Mutating a nanobody against elongation factor 1-beta

Target, elongation factor 1-beta: MRFYWAIKLLEGMSMGKHFVLAITDVMPEGVLSDDEMEELKAKLEEALKPLDTVIEVCKFEPVAFGLKKFKMRLKIPEELEGGTQPVEDALEAVDGIQRAEIGMVSRI

Starting nanobody, numbered sequentially along the chain: QVQLVETGGGSVQAGDSLTLSCAASERLDGFAIMGWYRQVPGKEREPVAALRRNSDKPNYADSVEGRFTISRDNAKNTMYLRMSSLKPEDTAVYYCAALRMYSVSDPKLYWGQGTQVTVSS

The two are predicted to dock like this:
């Protein structure tokens, strides 16, 4: 369920700089150790820098057969051009990432 | 609804070989990853062997590497586990499992009903 830009419009009147929090699932291509997951997380962080987007929370969530996904909470500027799509695109462009999906979005 | 049916379990002696089969009700190439778990009574299910859709290189638990071989036959919608040099500690219920990834936020893991493998000294 996505409320990202409707929430942004309703909440944009309160403070100078505004952000949204986005619950985001990111699936790597393969089975990774926790150390390899940390290395990949660092690449995700680097990919998000041009979008002024920060990974505030990141958990490694088991899925099956040692495969884990990232469960993240992203802090995304409300005024980011193109909404959350550029964030998903940037995450998916990182080598070793199969899919990224932004779900629930809420304003802070 | 995905159905997975294991066959080929049984009782064998240490050193013997045994092949398990897992027939799926859907095409195997629709699963992101599939393979085998095993469970000893009183312990959690543990992964044994897996194949990812986009890779021909299987992943194996350290305890079975070099002895077990996972394979698939896409034409028959069937996955296999060839178990060689069996040891008493391989005694367990073996489960076929397959992950369907419709959405990254809600992956679905399907299980077979299990087949018993017993290895006597």

All structures and binding effects here are predicted from computer models, not measured.

What does L99→I + L109→M, both in the nanobody's CDR3, do to binding? Predicted binding is much weaker. The original leucines rest against the target's V63 and A64, respectively, but the mutant cannot be placed reliably on the target. Both replacements are hydrophobic, which suggests that shape matters here too.

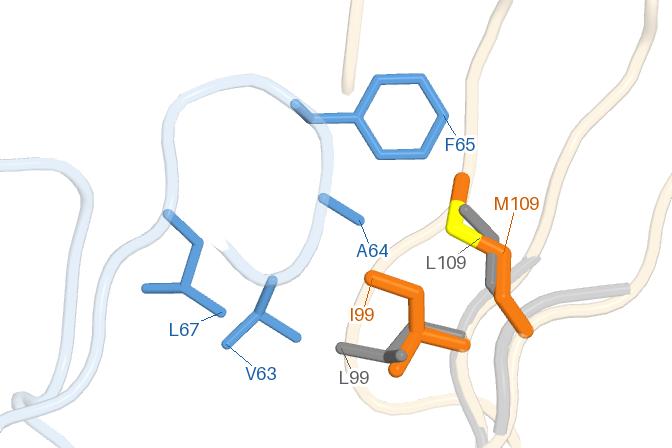
L99→I + L109→M laid onto the parent's pose near target V63, A64, F65 and L67, with old side chains gray, new ones orange and target residues blue. Each close-up shows one of several predicted models, with close polar atoms joined by dashes; the text follows the consensus of the predictions, so the two can differ.

How does G35→K + V104→T, in CDR1 and CDR3, fare? Computed binding goes down sharply, with no dependable pose. Binder G35 grazes target F65, while V104 lies against target D25, V26, M27, R99 and E101. Either a long, charged lysine or a polar threonine could disturb this packing.

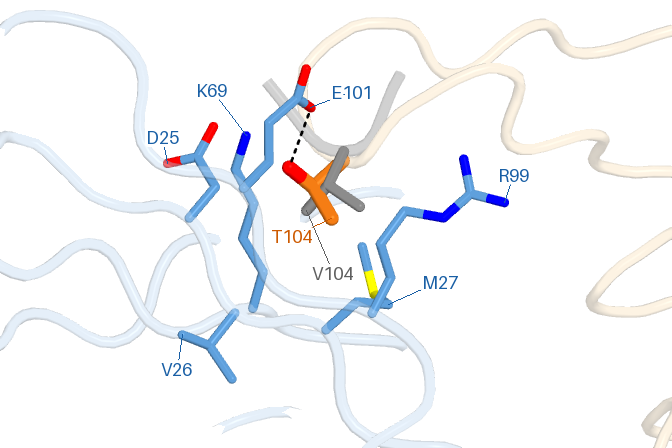
V104→T beside target D25, V26, M27, K69, R99 and E101.

What about L99→F alone? It is expected to hurt badly. The leucine contacts target V63, whereas the phenylalanine mutant has no convincing bound arrangement. A rigid ring may fit poorly where a branched aliphatic chain sits.

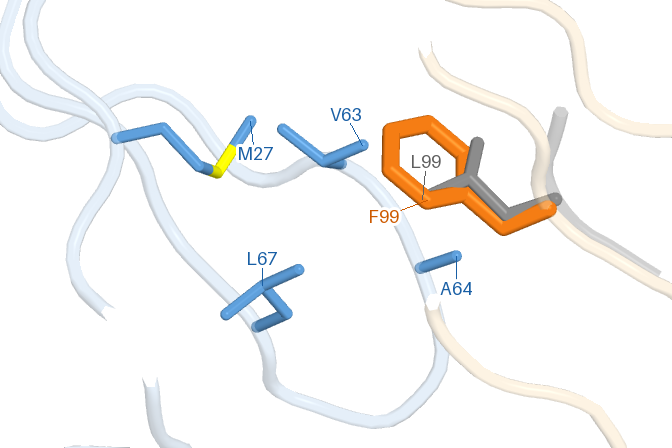
L99→F with target M27, V63, A64 and L67.

What follows from G35→Y in CDR1? The modelled interaction gets far weaker, and the pose becomes uncertain. Glycine has no side chain, so its light touch on target F65 may mark space that the target's ring needs and a tyrosine would fill.

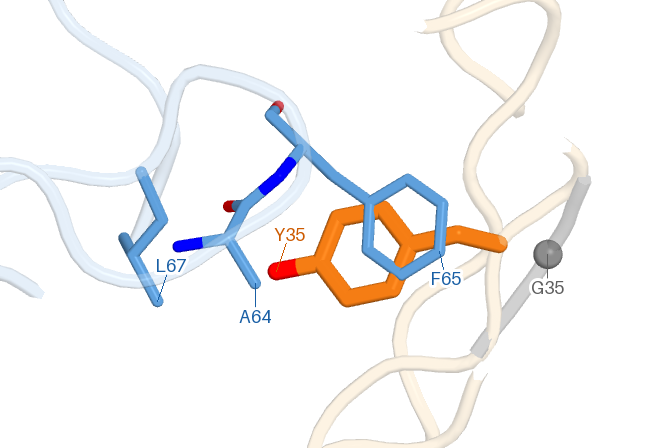
G35→Y laid onto the parent's pose near target A64, F65 and L67.

How does L99→D compare with the parent sequence? It is expected to reduce affinity greatly, and no reliable complex emerges. Aspartate would put a charge beside the target's nonpolar V63, probably shedding water without finding a partner in return.

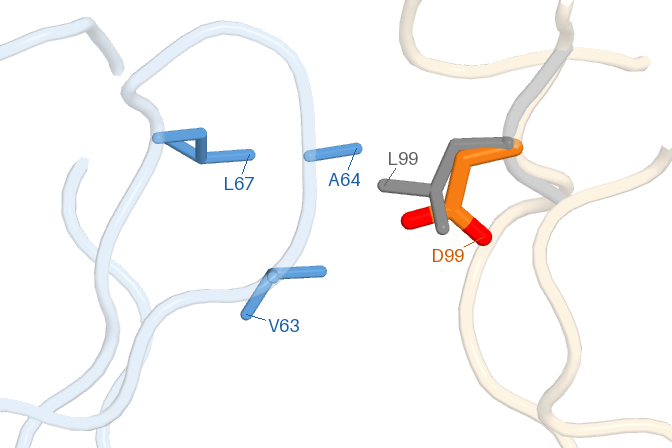
L99→D laid onto the parent's pose near target V63, A64 and L67.

What is the effect of R52→L + V104→L, in CDR2 and CDR3? Predicted binding is stronger, and this mutant becomes the parent sequence. Binder position 52 gives up its hydrogen bond to the target's E29 backbone and now only brushes E29 and G30. The longer L104 adds target A100 to the valine's contacts, keeping a backbone hydrogen bond to E101 but not K69. Binder M101 gains a backbone hydrogen bond to target R99, while P107 leaves target V63. Fuller packing at 104 may explain the gain, though neither mutation is tested alone.

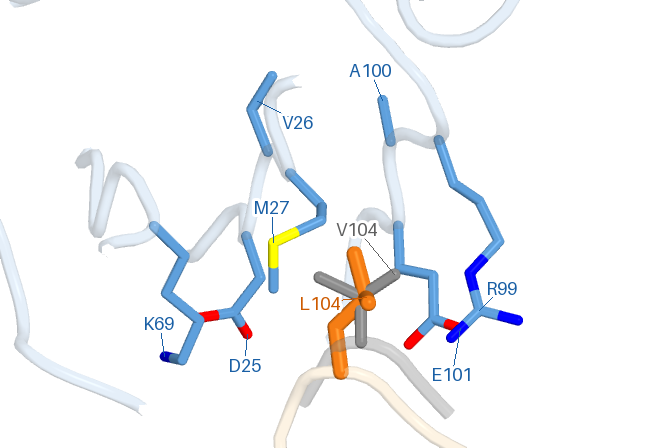
V104→L among target D25, V26, M27, K69, R99, A100 and E101.

What does L109→M do by itself? Computed binding goes down. The methionine meets target F65 in place of A64, and binder L99 loses its contact with target V63. Leucine may be better at keeping CDR3 seated along this hydrophobic stretch.

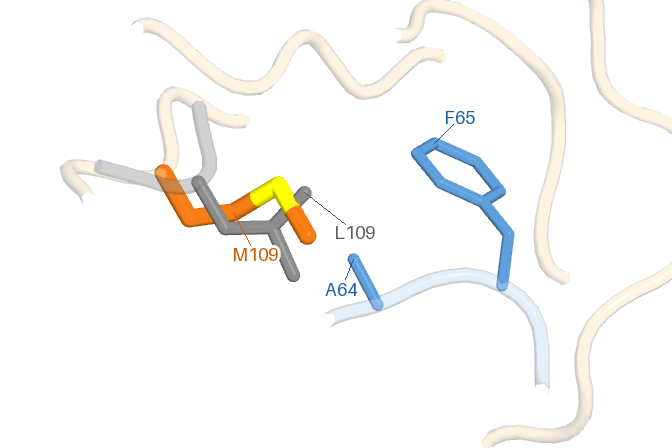
L109→M next to target A64 and F65.

How about A50→K + L99→A, in CDR2 and CDR3? This pair is expected to hurt considerably. Binder K50 keeps contact with target F65 and hydrogen-bonds to its backbone, but framework Y37 loses its own bond to that backbone and P47 loses touch with F65. The short A99 only skims target V63 and A64. New contacts from binder R53 to target Q98 and binder M101 to target V63 apparently cannot compensate.

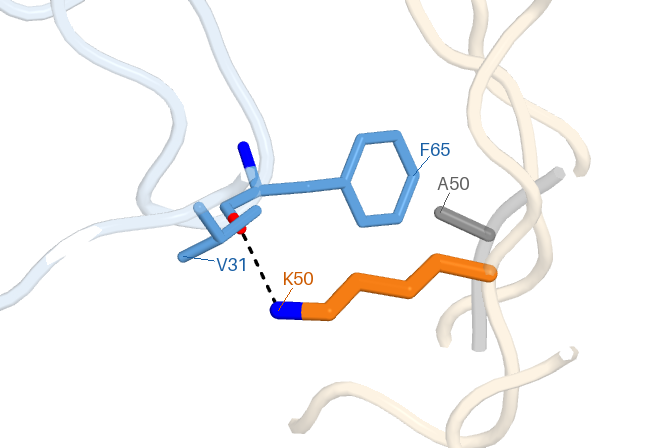
A50→K near target V31 and F65.

What happens with Y102→I + L104→F in CDR3? The modelled interaction gets much weaker, with no trustworthy pose. Binder Y102 only lightly touches target R99 and E101, whereas L104 is closely surrounded. A ring may be too bulky at 104, although losing the tyrosine could also disturb the loop.

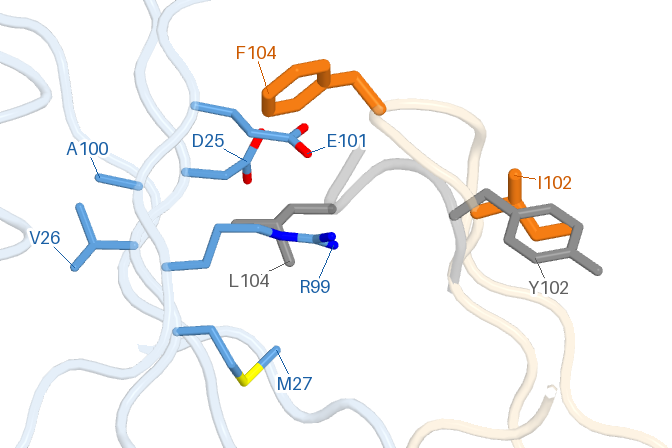
Y102→I + L104→F laid onto the parent's pose near target D25, V26, M27, R99, A100 and E101.

Where does Y102→R + S105→V, also in CDR3, leave binding? Predicted binding is far weaker, and the mutant finds no dependable placement. Both original residues are peripheral, with binder Y102 grazing target R99 and E101, and S105 grazing target D25 and E101. These faint contacts do not explain so large a loss.

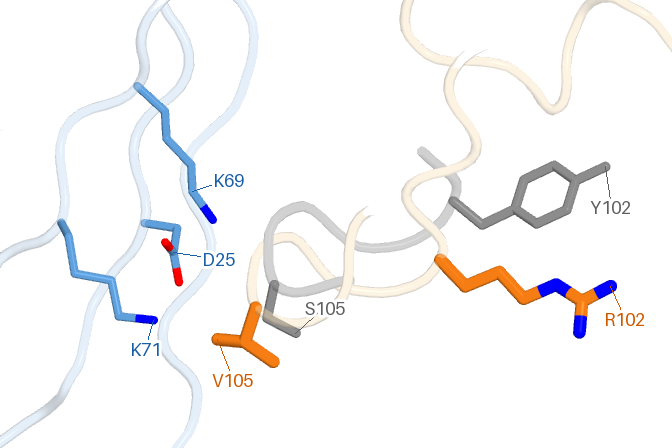
Y102→R + S105→V with target D25, K69 and K71.

What comes of G35→Y + L104→H? The combination is expected to reduce affinity severely, and its pose is unresolved. Histidine brings a polar ring to the leucine's site by target V26 and M27. However, G35→Y alone already disrupts the modelled complex, so little can be concluded about the histidine.

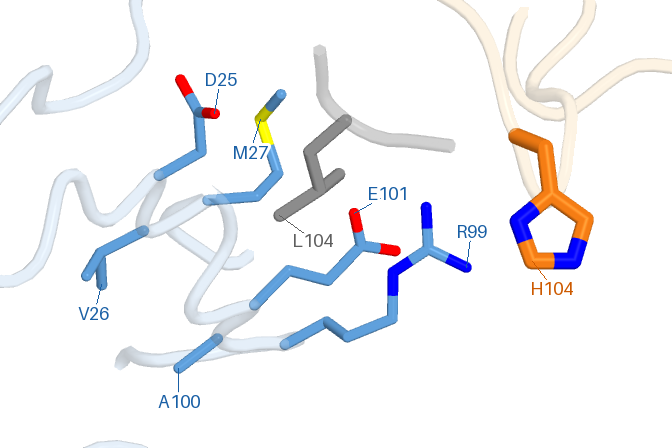
L104→H laid onto the parent's pose near target D25, V26, M27, R99, A100 and E101.

How does M101→W in CDR3 perform? Computed binding goes down steeply. Tryptophan still contacts target M27, but the backbone hydrogen bond to target R99 is gone. A slender, flexible methionine probably lets the loop lie closer than a broad indole does.

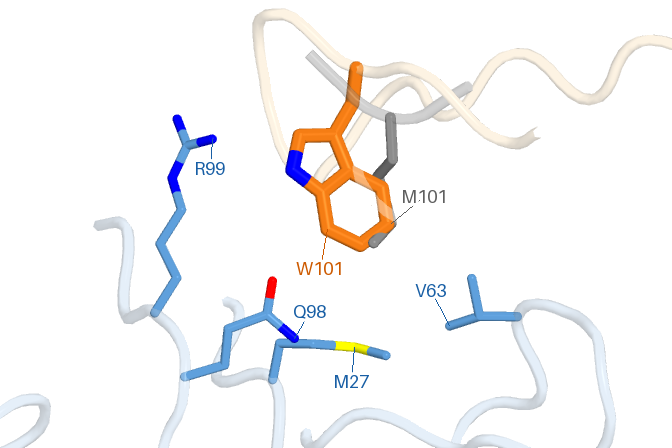
M101→W beside target M27, V63, Q98 and R99.

What results from L52→F + S105→W, in CDR2 and CDR3? Predicted binding is much weaker. Binder F52 brushes target V31 instead of E29 and G30. W105 spreads over target I23, T24, D25, I102 and G103, well beyond the serine's reach. The contacts do not account for the loss, and they show that touching more of the target need not improve a design.

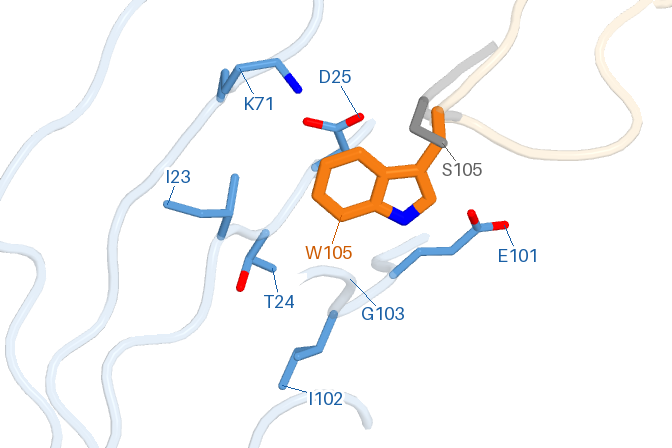
S105→W with target I23, T24, D25, K71, E101, I102 and G103.

What does M101→D do? It is expected to hurt a great deal. The aspartate gives up methionine's contact with target M27 and backbone bond to target R99, and sits close to the target's negative E101. Repulsion plausibly drives the shift in pose that follows. Binder L52 reaches target M27 and Q98, and R53 bonds to Q98, but L99 leaves target V63 and L104 leaves target D25 and M27.

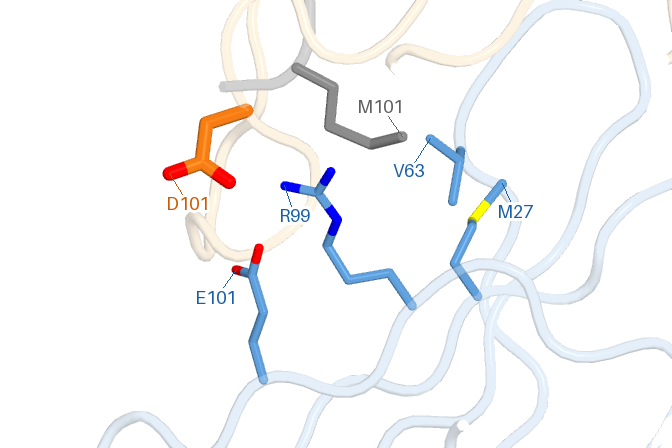
M101→D near target M27, V63, R99 and E101.

How does M34→I + S55→K, in CDR1 and CDR2, compare? The modelled interaction gets stronger, and both mutations join the parent sequence. Binder position 34 only grazes target F65 before and after. Where serine had no steady contact, K55 forms a salt bridge with E29 in a target loop. Binder L99 also gains target A64, and P107 regains target V63. The charge pair is a plausible cause, but the isoleucine may contribute.

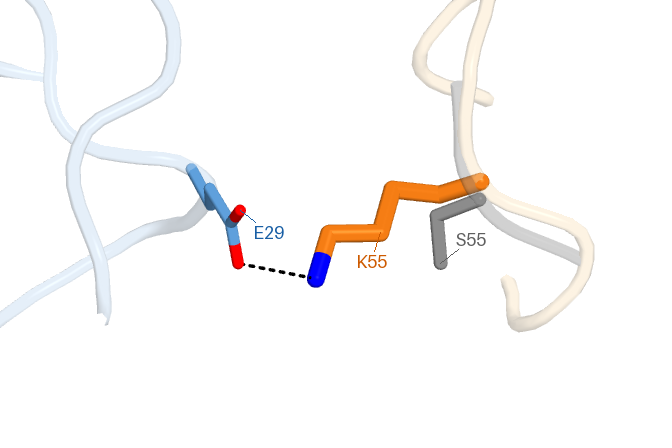
S55→K next to target E29.

What about I34→M + L104→V, restoring two starting residues? Computed binding goes down. Binder position 34 remains marginal, and V104 touches target V26 but not A100, keeping the backbone bonds to target K69 and E101 that L104 makes in this parent. Binder L99 loses target A64, while M101 and S103 lose hydrogen bonds to target R99 and E101, respectively. K55 is still present, so at least one of I34 and L104 appears to matter.

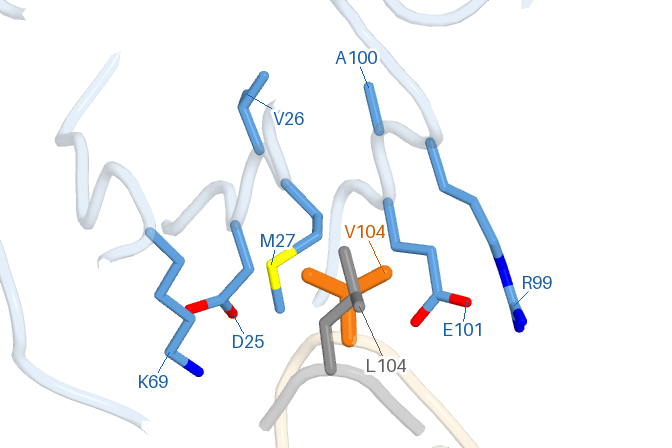
L104→V among target D25, V26, M27, K69, R99, A100 and E101.

What is the effect of I33→A in CDR1? It is expected to enhance affinity and is kept in the parent sequence. Isoleucine contacts target F65 and L67, while alanine retains only F65. Binder L52 takes over L67, N59 reaches target V31, and L104 regains target V26. Trimming the side chain seems to let its neighbours settle against the target.

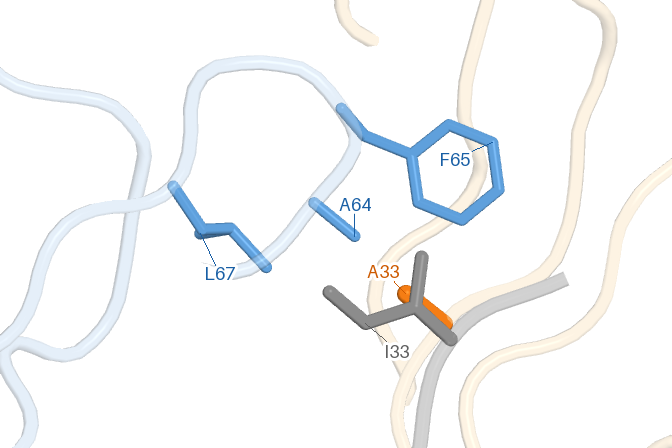
I33→A beside target A64, F65 and L67.

How does S103→H + L104→Y in CDR3 fare? Predicted binding is far weaker. Histidine loses the serine's hydrogen bond to target E101. Tyrosine keeps the backbone bonds and adds a hydrogen bond to target Q98, but leaves D25 and V26. Binder N59 and L109 also lose target V31 and F65, respectively, and M101 loses its bond to target R99. Either ring, or both, may unseat the loop.

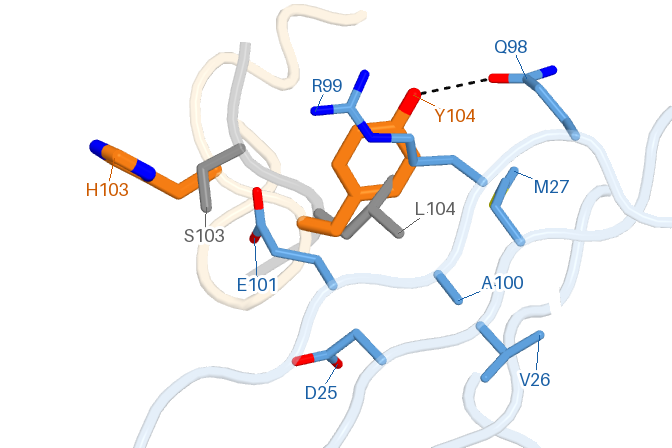
S103→H + L104→Y with target D25, V26, M27, Q98, R99, A100 and E101.

What happens with G35→S in CDR1? The modelled interaction gets much weaker. Serine presses on target F65 where glycine only grazed it, and binder L99 now touches F65 too. Meanwhile, binder P47 and A50 lose that residue, and Y37 loses its hydrogen bond to the F65 backbone. Even a small side chain appears to push the ring out of its pocket, consistent with the losses for tyrosine and lysine here.

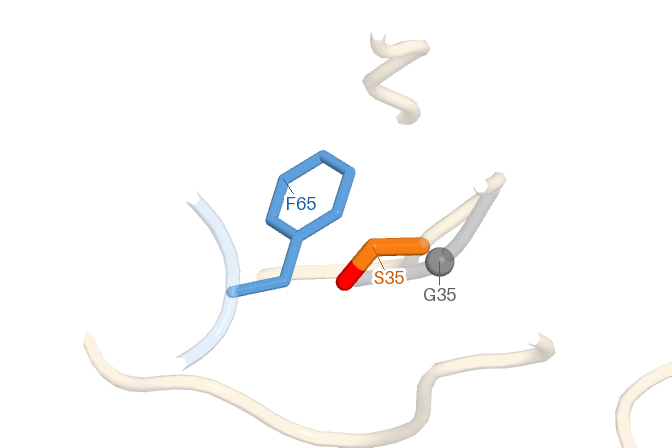
G35→S next to target F65.

The best design carries I33→A + M34→I + R52→L + S55→K + V104→L. Its modelled interface is confident, and its predicted binding is much stronger than the starting nanobody's.

Its sequence: QVQLVETGGGSVQAGDSLTLSCAASERLDGFAAIGWYRQVPGKEREPVAALLRNKDKPNYADSVEGRFTISRDNAKNTMYLRMSSLKPEDTAVYYCAALRMYSLSDPKLYWGQGTQVTVSS

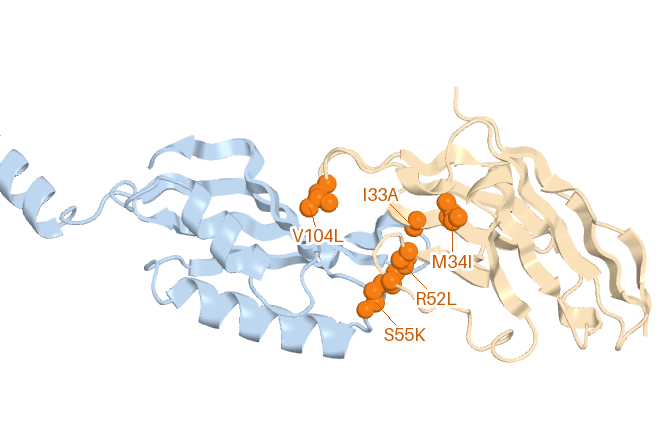
The whole final complex, with the target pale blue, the binder pale orange and side chains that differ from the start as orange spheres.

For this target, the predictions favor a roomy pocket for its loop residue F65, lined by binder A33, Y37, P47, A50, A97 and L109, with Y37 hydrogen-bonding to the F65 backbone. Glycine is preferred at binder position 35 and alanine over isoleucine at 33. Leucines at binder 99 and 109, together with P107, cover the target's V63 and A64.

Along the target's strands, the predictions favor a flexible, nonpolar methionine at binder 101 against target M27, a small hydrogen-bonding serine at 103 for target E101, and an aliphatic residue at 104, leucine in the best design, whose backbone bonds to target K69 and E101. In CDR2, the favored design has L52 against target L67 and a positive K55 by target E29, though neither is tested alone.

The clearest things to avoid are a side chain at binder 35, an aromatic or acidic residue at 99 or 101, and methionine at 109. Rings at 104 and replacements at 102, 103 or 105 also accompany large predicted losses, but only alongside other mutations, so those warnings are less certain.